Scientist: Our target is a fluoroacetyl-CoA-specific thioesterase-like domain-containing protein from Peptostreptococcaceae bacterium oral taxon 113. The site is a charged stretch of strands, bordered by helix and loops.

The target sequence: MLKEGMKYREEVEVNREMTAERLGNKGVPVFSTPEMLAFLERTCRHCVEPELEQGLGTVGISVELNHLASTPIRMQVRCECELTEIHNKRLVFQVKLFDEKELVGKAKHERYIVSPDALKAKIADKIRRHQKEENESEKNGNSGTCC

The starting 88-residue minibinder: VTPPFKRPFITYGDAVASFVTEANGIVFEARVWYSPERDRYFYRARYEDEGVLSYVLTSDRAATADEAVADARRRIDRVSRNVVRRRQ

Here is the predicted structure of the unmutated complex.
Amino acid sequence: MLKEGMKYREEVEVNREMTAERLGNKGVPVFSTPEMLAFLERTCRHCVEPELEQGLGTVGISVELNHLASTPIRMQVRCECELTEIHNKRLVFQVKLFDEKELVGKAKHERYIVSPDALKAKIADKIRRHQKEENESEKNGNSGTCC
Amino acid sequence: VTPPFKRPFITYGDAVASFVTEANGIVFEARVWYSPERDRYFYRARYEDEGVLSYVLTSDRAATADEAVADARRRIDRVSRNVVRRRQ
Repeated sequence: MLKEGMKYREEVEVNREMTAERLGNKGVPVFSTPEMLAFLERTCRHCVEPELEQGLGTVGISVELNHLASTPIRMQVRCECELTEIHNKRLVFQVKLFDEKELVGKAKHERYIVSPDALKAKIADKIRRHQKEENESEKNGNSGTCC
Repeated sequence: VTPPFKRPFITYGDAVASFVTEANGIVFEARVWYSPERDRYFYRARYEDEGVLSYVLTSDRAATADEAVADARRRIDRVSRNVVRRRQ
């Protein structure tokens, strides 16, 4: 059952694929900010997912992240999250990340509870609207050009 | 054997190996899966610290299940030492 104050943790070991250098920032072989973001998002999702009604999930809607220190390859990073606020379907998390030496990140993260079916319907509608616009643009362009 | 934690273990299908161990007074549960996409094995481990469930994840893949178990045991030893250190 979902409730405010829920806590959860995950730990990873930094490998070469997770580094800023891998993303093209040469000479910076440390845990990248984008990987830190992906990691904290997954941690928050896993924190609440088992307590949701069957068939529900969450999607991320906002992140404020401060990356406070660098972590080298082969060092472990621990992500600690707490679900601090529940506002209907909107969930607010406070997140801290540590390597083996110090605090390396802090974040506020918000997620929204969704039905997969409802999400699929919204995506399908957007695809349909996009295709209609492409069809109308091609039609109007051809029709508006006189031979 | 009674699972050491109430919450179901994260699953990737049927595990090919499973074990419970203790390091530095901390109980860990670990499982190993085969990834068909990679033709490789990987593990997850978990423990509780200060009443908070904690998962130990790896991105590494092993050629055999036995190798993945050995990797998990080495990682558990390291994690257990880190837990003791941060309690001080």

Colleague: The structures and outcomes we discuss are computed predictions, plausible but unverified by measurement.

Scientist: Binder Y34, on strand 2, has no steady target contact. In the model, does Y34F tighten or loosen the complex?

Colleague: It tightens it, and this mutant becomes the current lead. F34 makes no steady contact either, so the effect is probably indirect. Binder S59 gains a hydrogen bond to target E13's backbone, and binder D60 one to target N15.

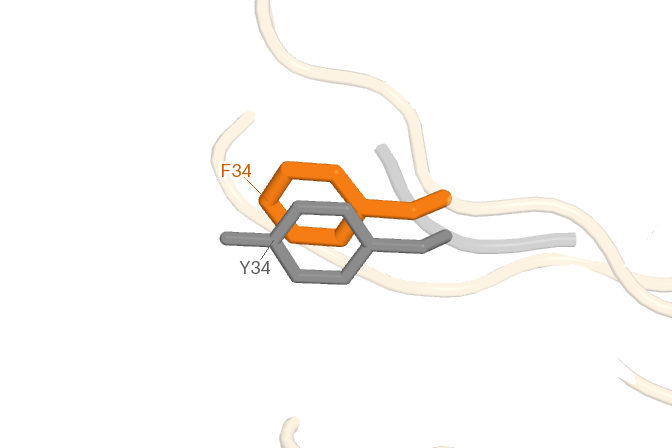
Y34F, with no target residue near enough to draw; close-ups show old side chains gray, new ones orange and target residues blue. These views use one predicted model apiece and draw its polar contacts as dashes; the text follows the consensus of the predictions, so the two can differ.

Scientist: Binder S59 hydrogen-bonds to target E13 and N15, and binder R78 forms salt bridges with target E13 and E100. Does S59E with R78W compromise predicted binding?

Colleague: Yes, severely. E59 merely rests against target N15, and W78 against target Q76 and E100. Losing polar bonds while growing more negative beside glutamates probably hurts, though neither replacement is isolated.

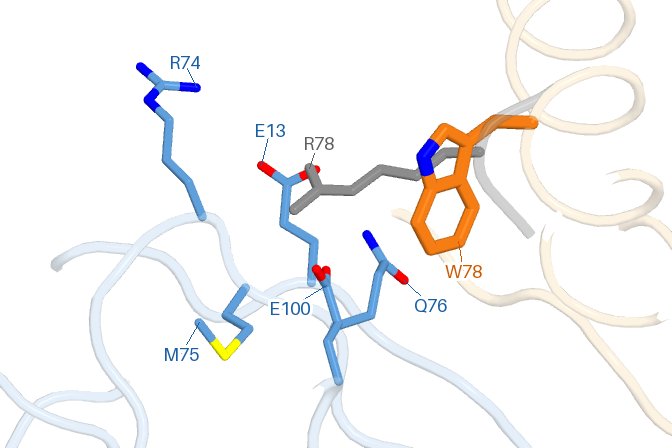
R78W beside target E13, Q76 and E100.

Scientist: Binder Y55, on strand 4, lies against target Y8 and pairs backbones with target R9 and E11. Tighter or looser predicted binding after Y55F?

Colleague: Much looser. F55 keeps those contacts, so they don't explain it, although binder D60 loses its hold on target N15.

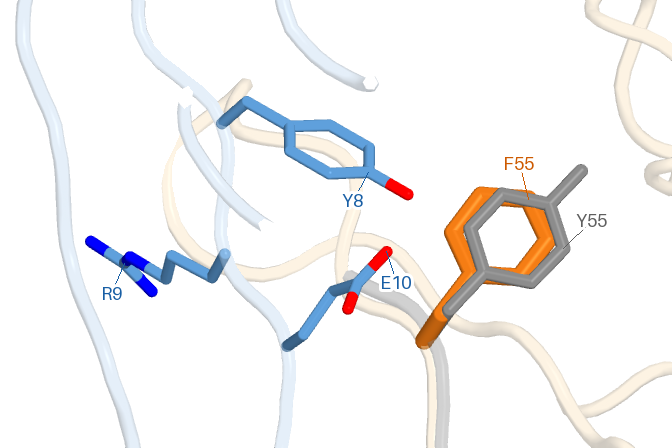
Y55F beside target Y8, R9 and E10.

Scientist: Binder D60 hydrogen-bonds to target N15, V79 grazes target E11, and N82 hydrogen-bonds to target E100. Is the D60H, V79S, N82Y mutant a poorer binder in the model?

Colleague: Yes, poorer. S79 gains a hydrogen bond to target E11, but H60 and Y82 lose the old ones, which may outweigh it.

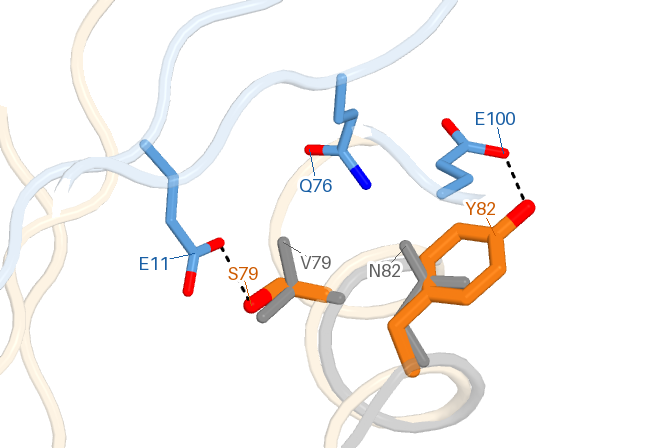
N82Y and V79S beside target E11, Q76 and E100.

Scientist: Binder S54 brushes target R9, while D60 and R75 hydrogen-bond to target N15 and Q76 respectively. Is predicted binding gained or reduced with S54F, D60Y and R75H?

Colleague: Greatly reduced. The model can't place this mutant reliably, so there are no contacts to interpret.

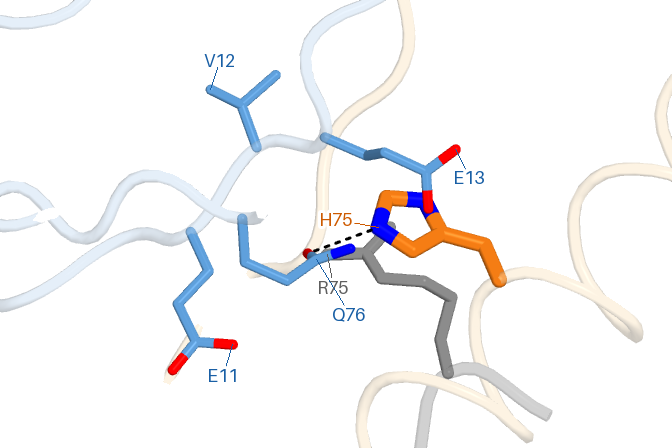
R75H with target E11, V12, E13 and Q76.

Scientist: Binder L53, in a loop, shares a backbone hydrogen bond with target R9. Does L53P tighten or loosen the modelled complex?

Colleague: Neither, so it isn't kept. P53 retains the bond, presumably through its carbonyl, since proline has no amide hydrogen to donate.

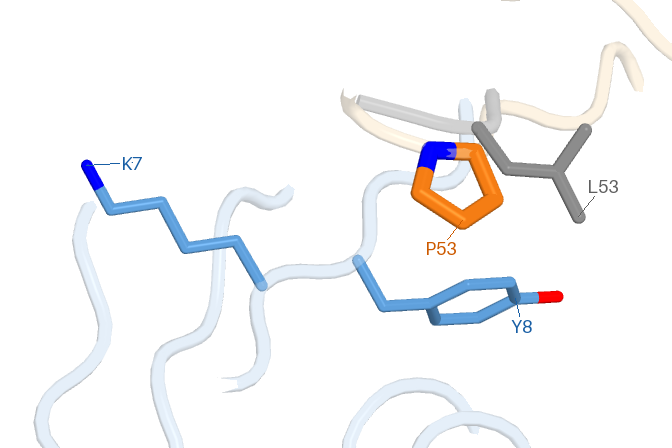
L53P beside target K7 and Y8.

Scientist: Binder L57, on strand 4, sits against target E10 and V12 and pairs backbones with target E11. Does L57Q compromise predicted binding?

Colleague: Yes, badly. Q57 keeps the pairing and even hydrogen-bonds to target E10. That bond may not repay the cost of stripping water from a polar amide.

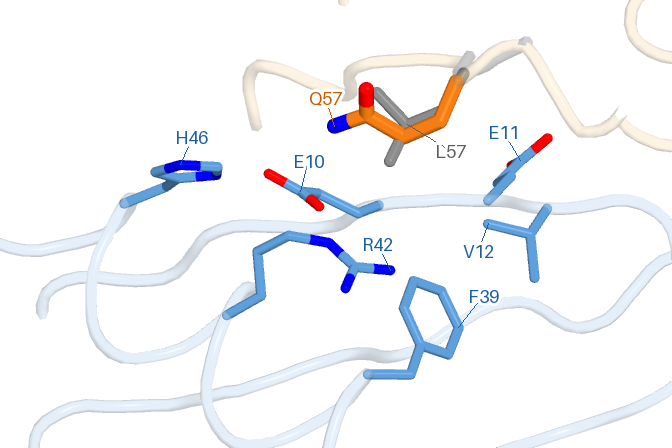
L57Q beside target E10, E11 and V12.

Scientist: Binder R86, on the helix, leans on target R78, with like charges nearby there and at target R9. Tighter or looser in the model after R86I?

Colleague: Looser. I86 removes the repulsion but hardly reaches target R78, suggesting that the long side chain's packing matters more.

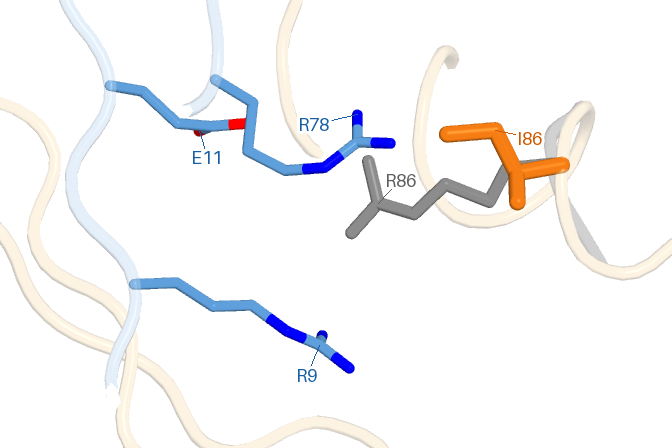
R86I beside target R9, E11 and R78.

Scientist: Now L53P and Y55F together, where the binder runs along target Y8, R9 and E11. Is this mutant predicted to bind more poorly than the current lead?

Colleague: No, about equally, and the lead stays. Both positions keep their contacts, while binder R7 gains contacts with target Y8, H46 and C47. Proline seems to offset the cost of F55, perhaps by stiffening the adjoining loop.

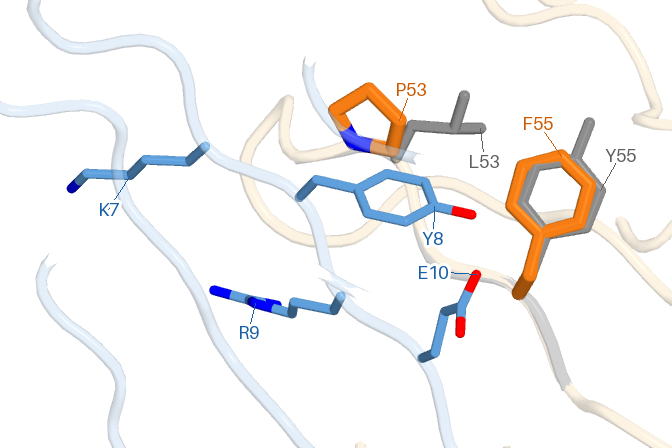
Y55F and L53P beside target K7, Y8, R9 and E10.

Scientist: Take that pair plus L57V, shortening the leucine that touches target E10 and V12. Is predicted binding gained or reduced?

Colleague: Gained, and all three replacements enter the current lead. V57 keeps leucine's contacts, and binder R7 again engages target Y8, H46 and C47. Since the pair alone is neutral, valine appears decisive in this background, possibly because beta-branched residues favor strands.

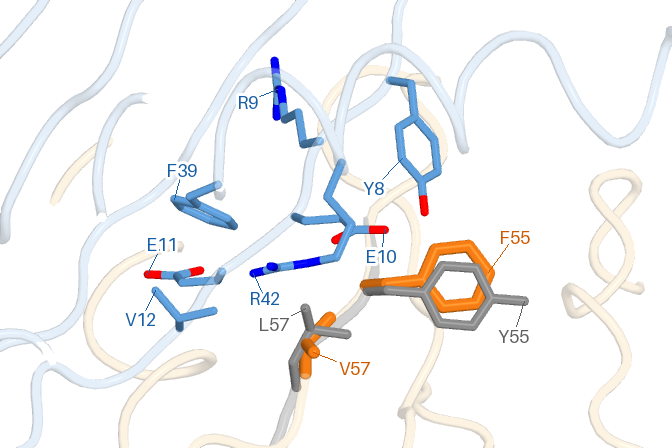
L57V and Y55F along target Y8 to V12.

Scientist: Binder T58, in a loop, has no lasting target contact. Does T58A tighten or loosen the modelled complex?

Colleague: Neither, and T58 stays. Alanine has no steady contact either, which probably explains the indifference.

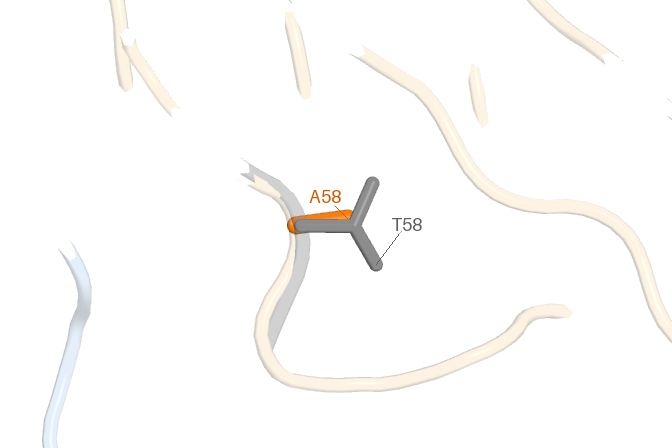
T58A, with no target residue near enough to draw.

Scientist: Binder S59 hydrogen-bonds to target E13's backbone and, through its own backbone, to target N15. Does S59V compromise predicted binding?

Colleague: Yes. V59 nestles against target V12, N15 and M18, but both bonds disappear. Nonpolar contact seems a poor substitute for serine's small, hydrogen-bonding side chain.

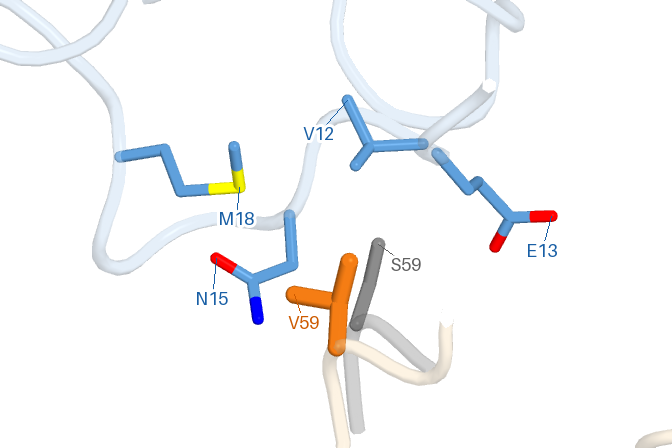
S59V beside target V12, E13, N15 and M18.

Scientist: Binder R7, in a loop, touches target Y8 and P50 and hydrogen-bonds to the backbones of target H46 and C47. Tighter or looser predicted binding after R7F?

Colleague: Neither, really, so R7 stays. F7 only skims target P50, but binder K6, P8 and F9 settle against target P50, H46 and E49 respectively, perhaps compensating.

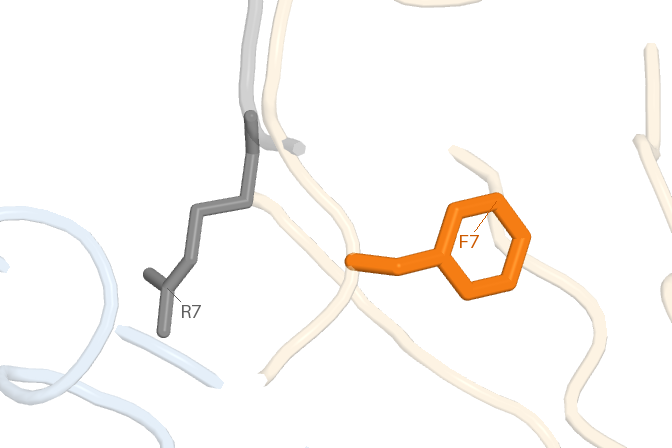
R7F, with the old binder overlaid on the new pose and no target residue near enough to draw.

Scientist: In the binder's loops, T11 has no steady target contact, while D49 makes a salt bridge and a backbone hydrogen bond with target R9. Is the T11N, D49P mutant a poorer binder in the model?

Colleague: No, a better one, and it becomes the current lead. N11 finds no steady partner and P49 scarcely meets target R9, so these contacts don't explain the gain. Loop shape might, but neither replacement can be credited alone.

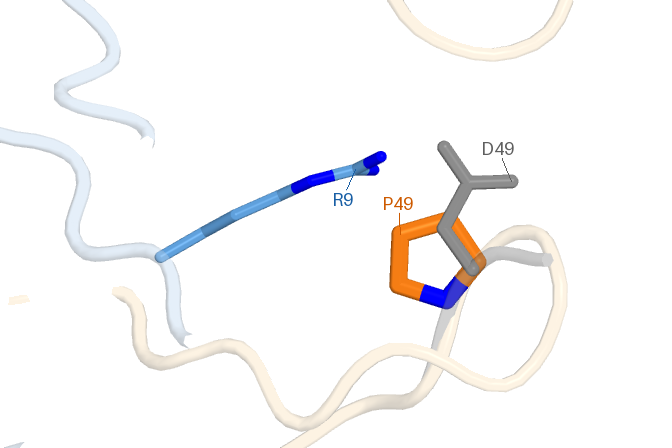
D49P beside target R9.

Scientist: Binder R78, on the helix, now lies against target Q76 and forms a salt bridge with target E100. Is predicted binding gained or reduced with R78Y?

Colleague: Sharply reduced. Y78 touches both and hydrogen-bonds to target E100, but a neutral ring apparently can't replace the charge pair. That also fits the earlier tryptophan mutant.

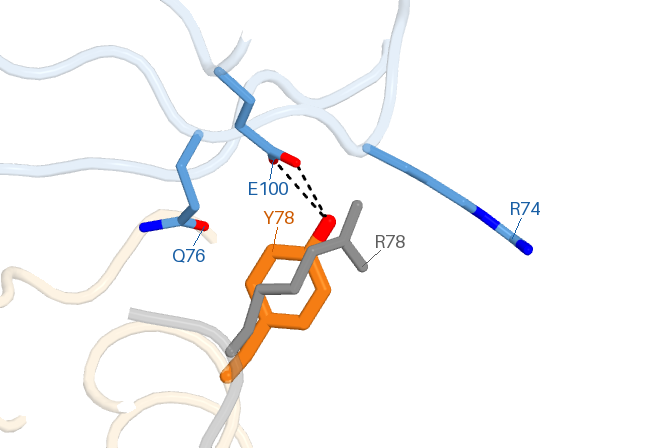
R78Y beside target R74, Q76 and E100.

Scientist: Binder S59 and D60 hydrogen-bond to the target's E13 and N15 region, D60 also pairs with target R74's charge, and N82 hydrogen-bonds to target E100. Do S59F, D60V and N82I tighten or loosen the modelled complex?

Colleague: They loosen it greatly. F59 touches target M18, V60 target N15, and I82 target Q76 and E100. Their polar bonds are all gone, which is the likely collective cause.

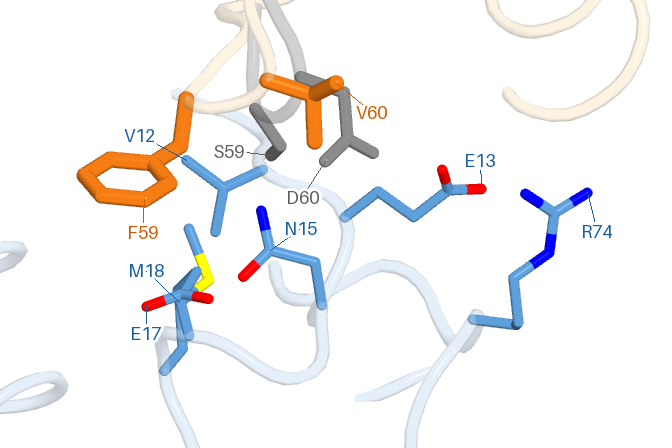
S59F and D60V beside target E13, N15, M18 and R74.

Scientist: Back to binder R7, which spans target Y8, H46, C47 and P50. Does R7K compromise predicted binding?

Colleague: No, it matches the current lead, which stays. Lysine keeps those partners except target P50. With phenylalanine also tolerated, this position looks permissive.

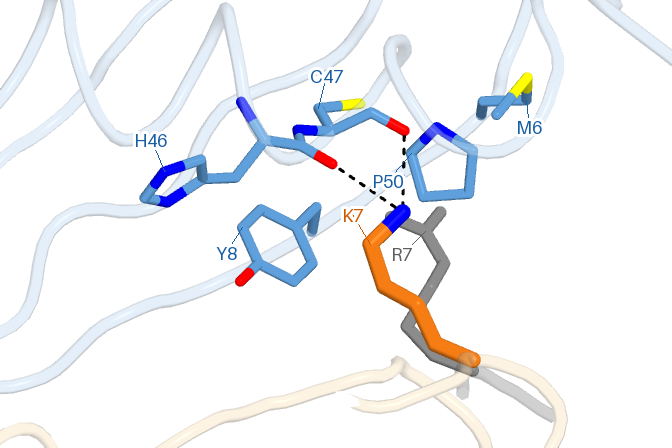
R7K beside target Y8, H46, C47 and P50.

Scientist: Binder E50 forms a salt bridge with target R9. Binder R75 forms one with target E13 and hydrogen-bonds to target E11 and Q76, while V79 touches target E11. Tighter or looser predicted binding after E50D, R75Y and V79A?

Colleague: Far looser. D50 keeps its bridge. Y75 hydrogen-bonds to target V12's backbone but loses arginine's bonds, and A79 hardly reaches the target. The helix replacements look likelier culprits, though none is isolated.

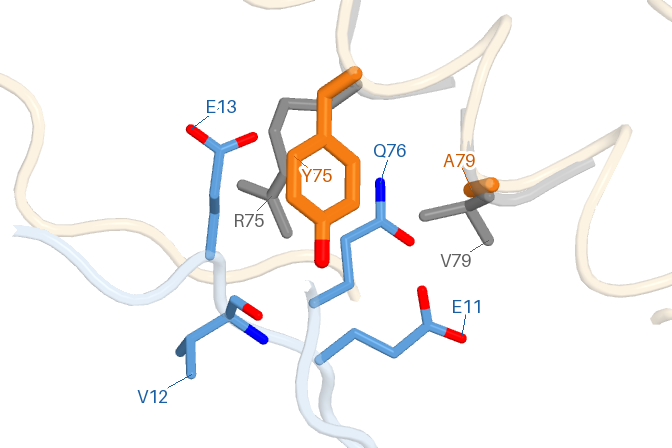
R75Y and V79A beside target E11, V12, E13 and Q76.

Scientist: Binder R44, on strand 3, hydrogen-bonds to target Y8 and forms a salt bridge with target E10. Binder F55 and V57 rest on those two residues respectively. Is the R44K, F55H, V57I mutant a poorer binder in the model?

Colleague: Yes, poorer. H55 adds a hydrogen bond to target Y8 and I57 reaches target V12, but K44 loses both of arginine's bonds. That loss may dominate, though any of the three could contribute.

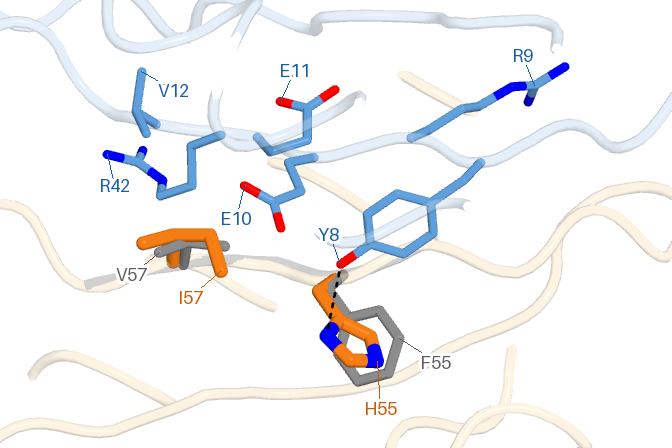
F55H and V57I along target Y8 to V12.

Scientist: Which design is best overall?

Colleague: The current lead, carrying T11N, Y34F, D49P, L53P, Y55F and L57V. It is predicted to bind far better than the start, with a confidently modelled interface.

Its sequence: VTPPFKRPFINYGDAVASFVTEANGIVFEARVWFSPERDRYFYRARYEPEGVPSFVVTSDRAATADEAVADARRRIDRVSRNVVRRRQ

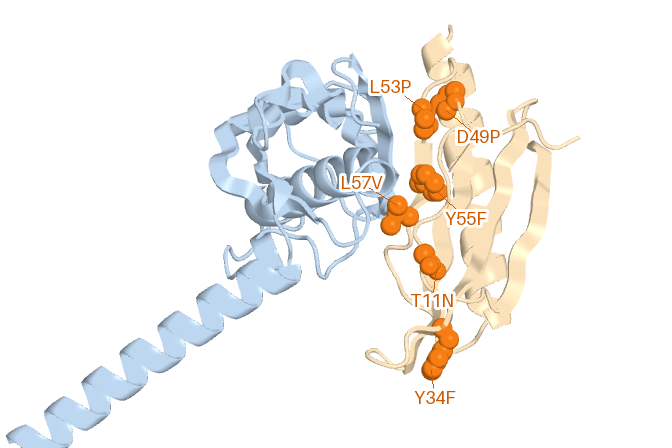
The final complex, with the target pale blue, the binder pale orange and changed side chains as orange spheres.

Scientist: So what does this target want from a binder?

Colleague: The predictions favor a strand that pairs backbones with target R9 and E11, with a compact nonpolar valine at binder position 57, and F55 accompanied by P53. After the strand, they favor a small hydrogen-bonding serine at 59. On the binder's helix, they favor R78's positive charge against target E100 and R86's long reach to target R78.

Binder R44, D60, R75 and N82 supply further polar bonds, and V79 adds packing, though their evidence comes only from combined replacements. Binder positions 7 and 58 look tolerant, while F34 and the N11, P49 pair seem to help indirectly.

The predictions argue against glutamine at binder position 57, aromatic rings at 78, F55 on its own, and trading the polar bonds around target E13, N15 and E100 for hydrophobic bulk.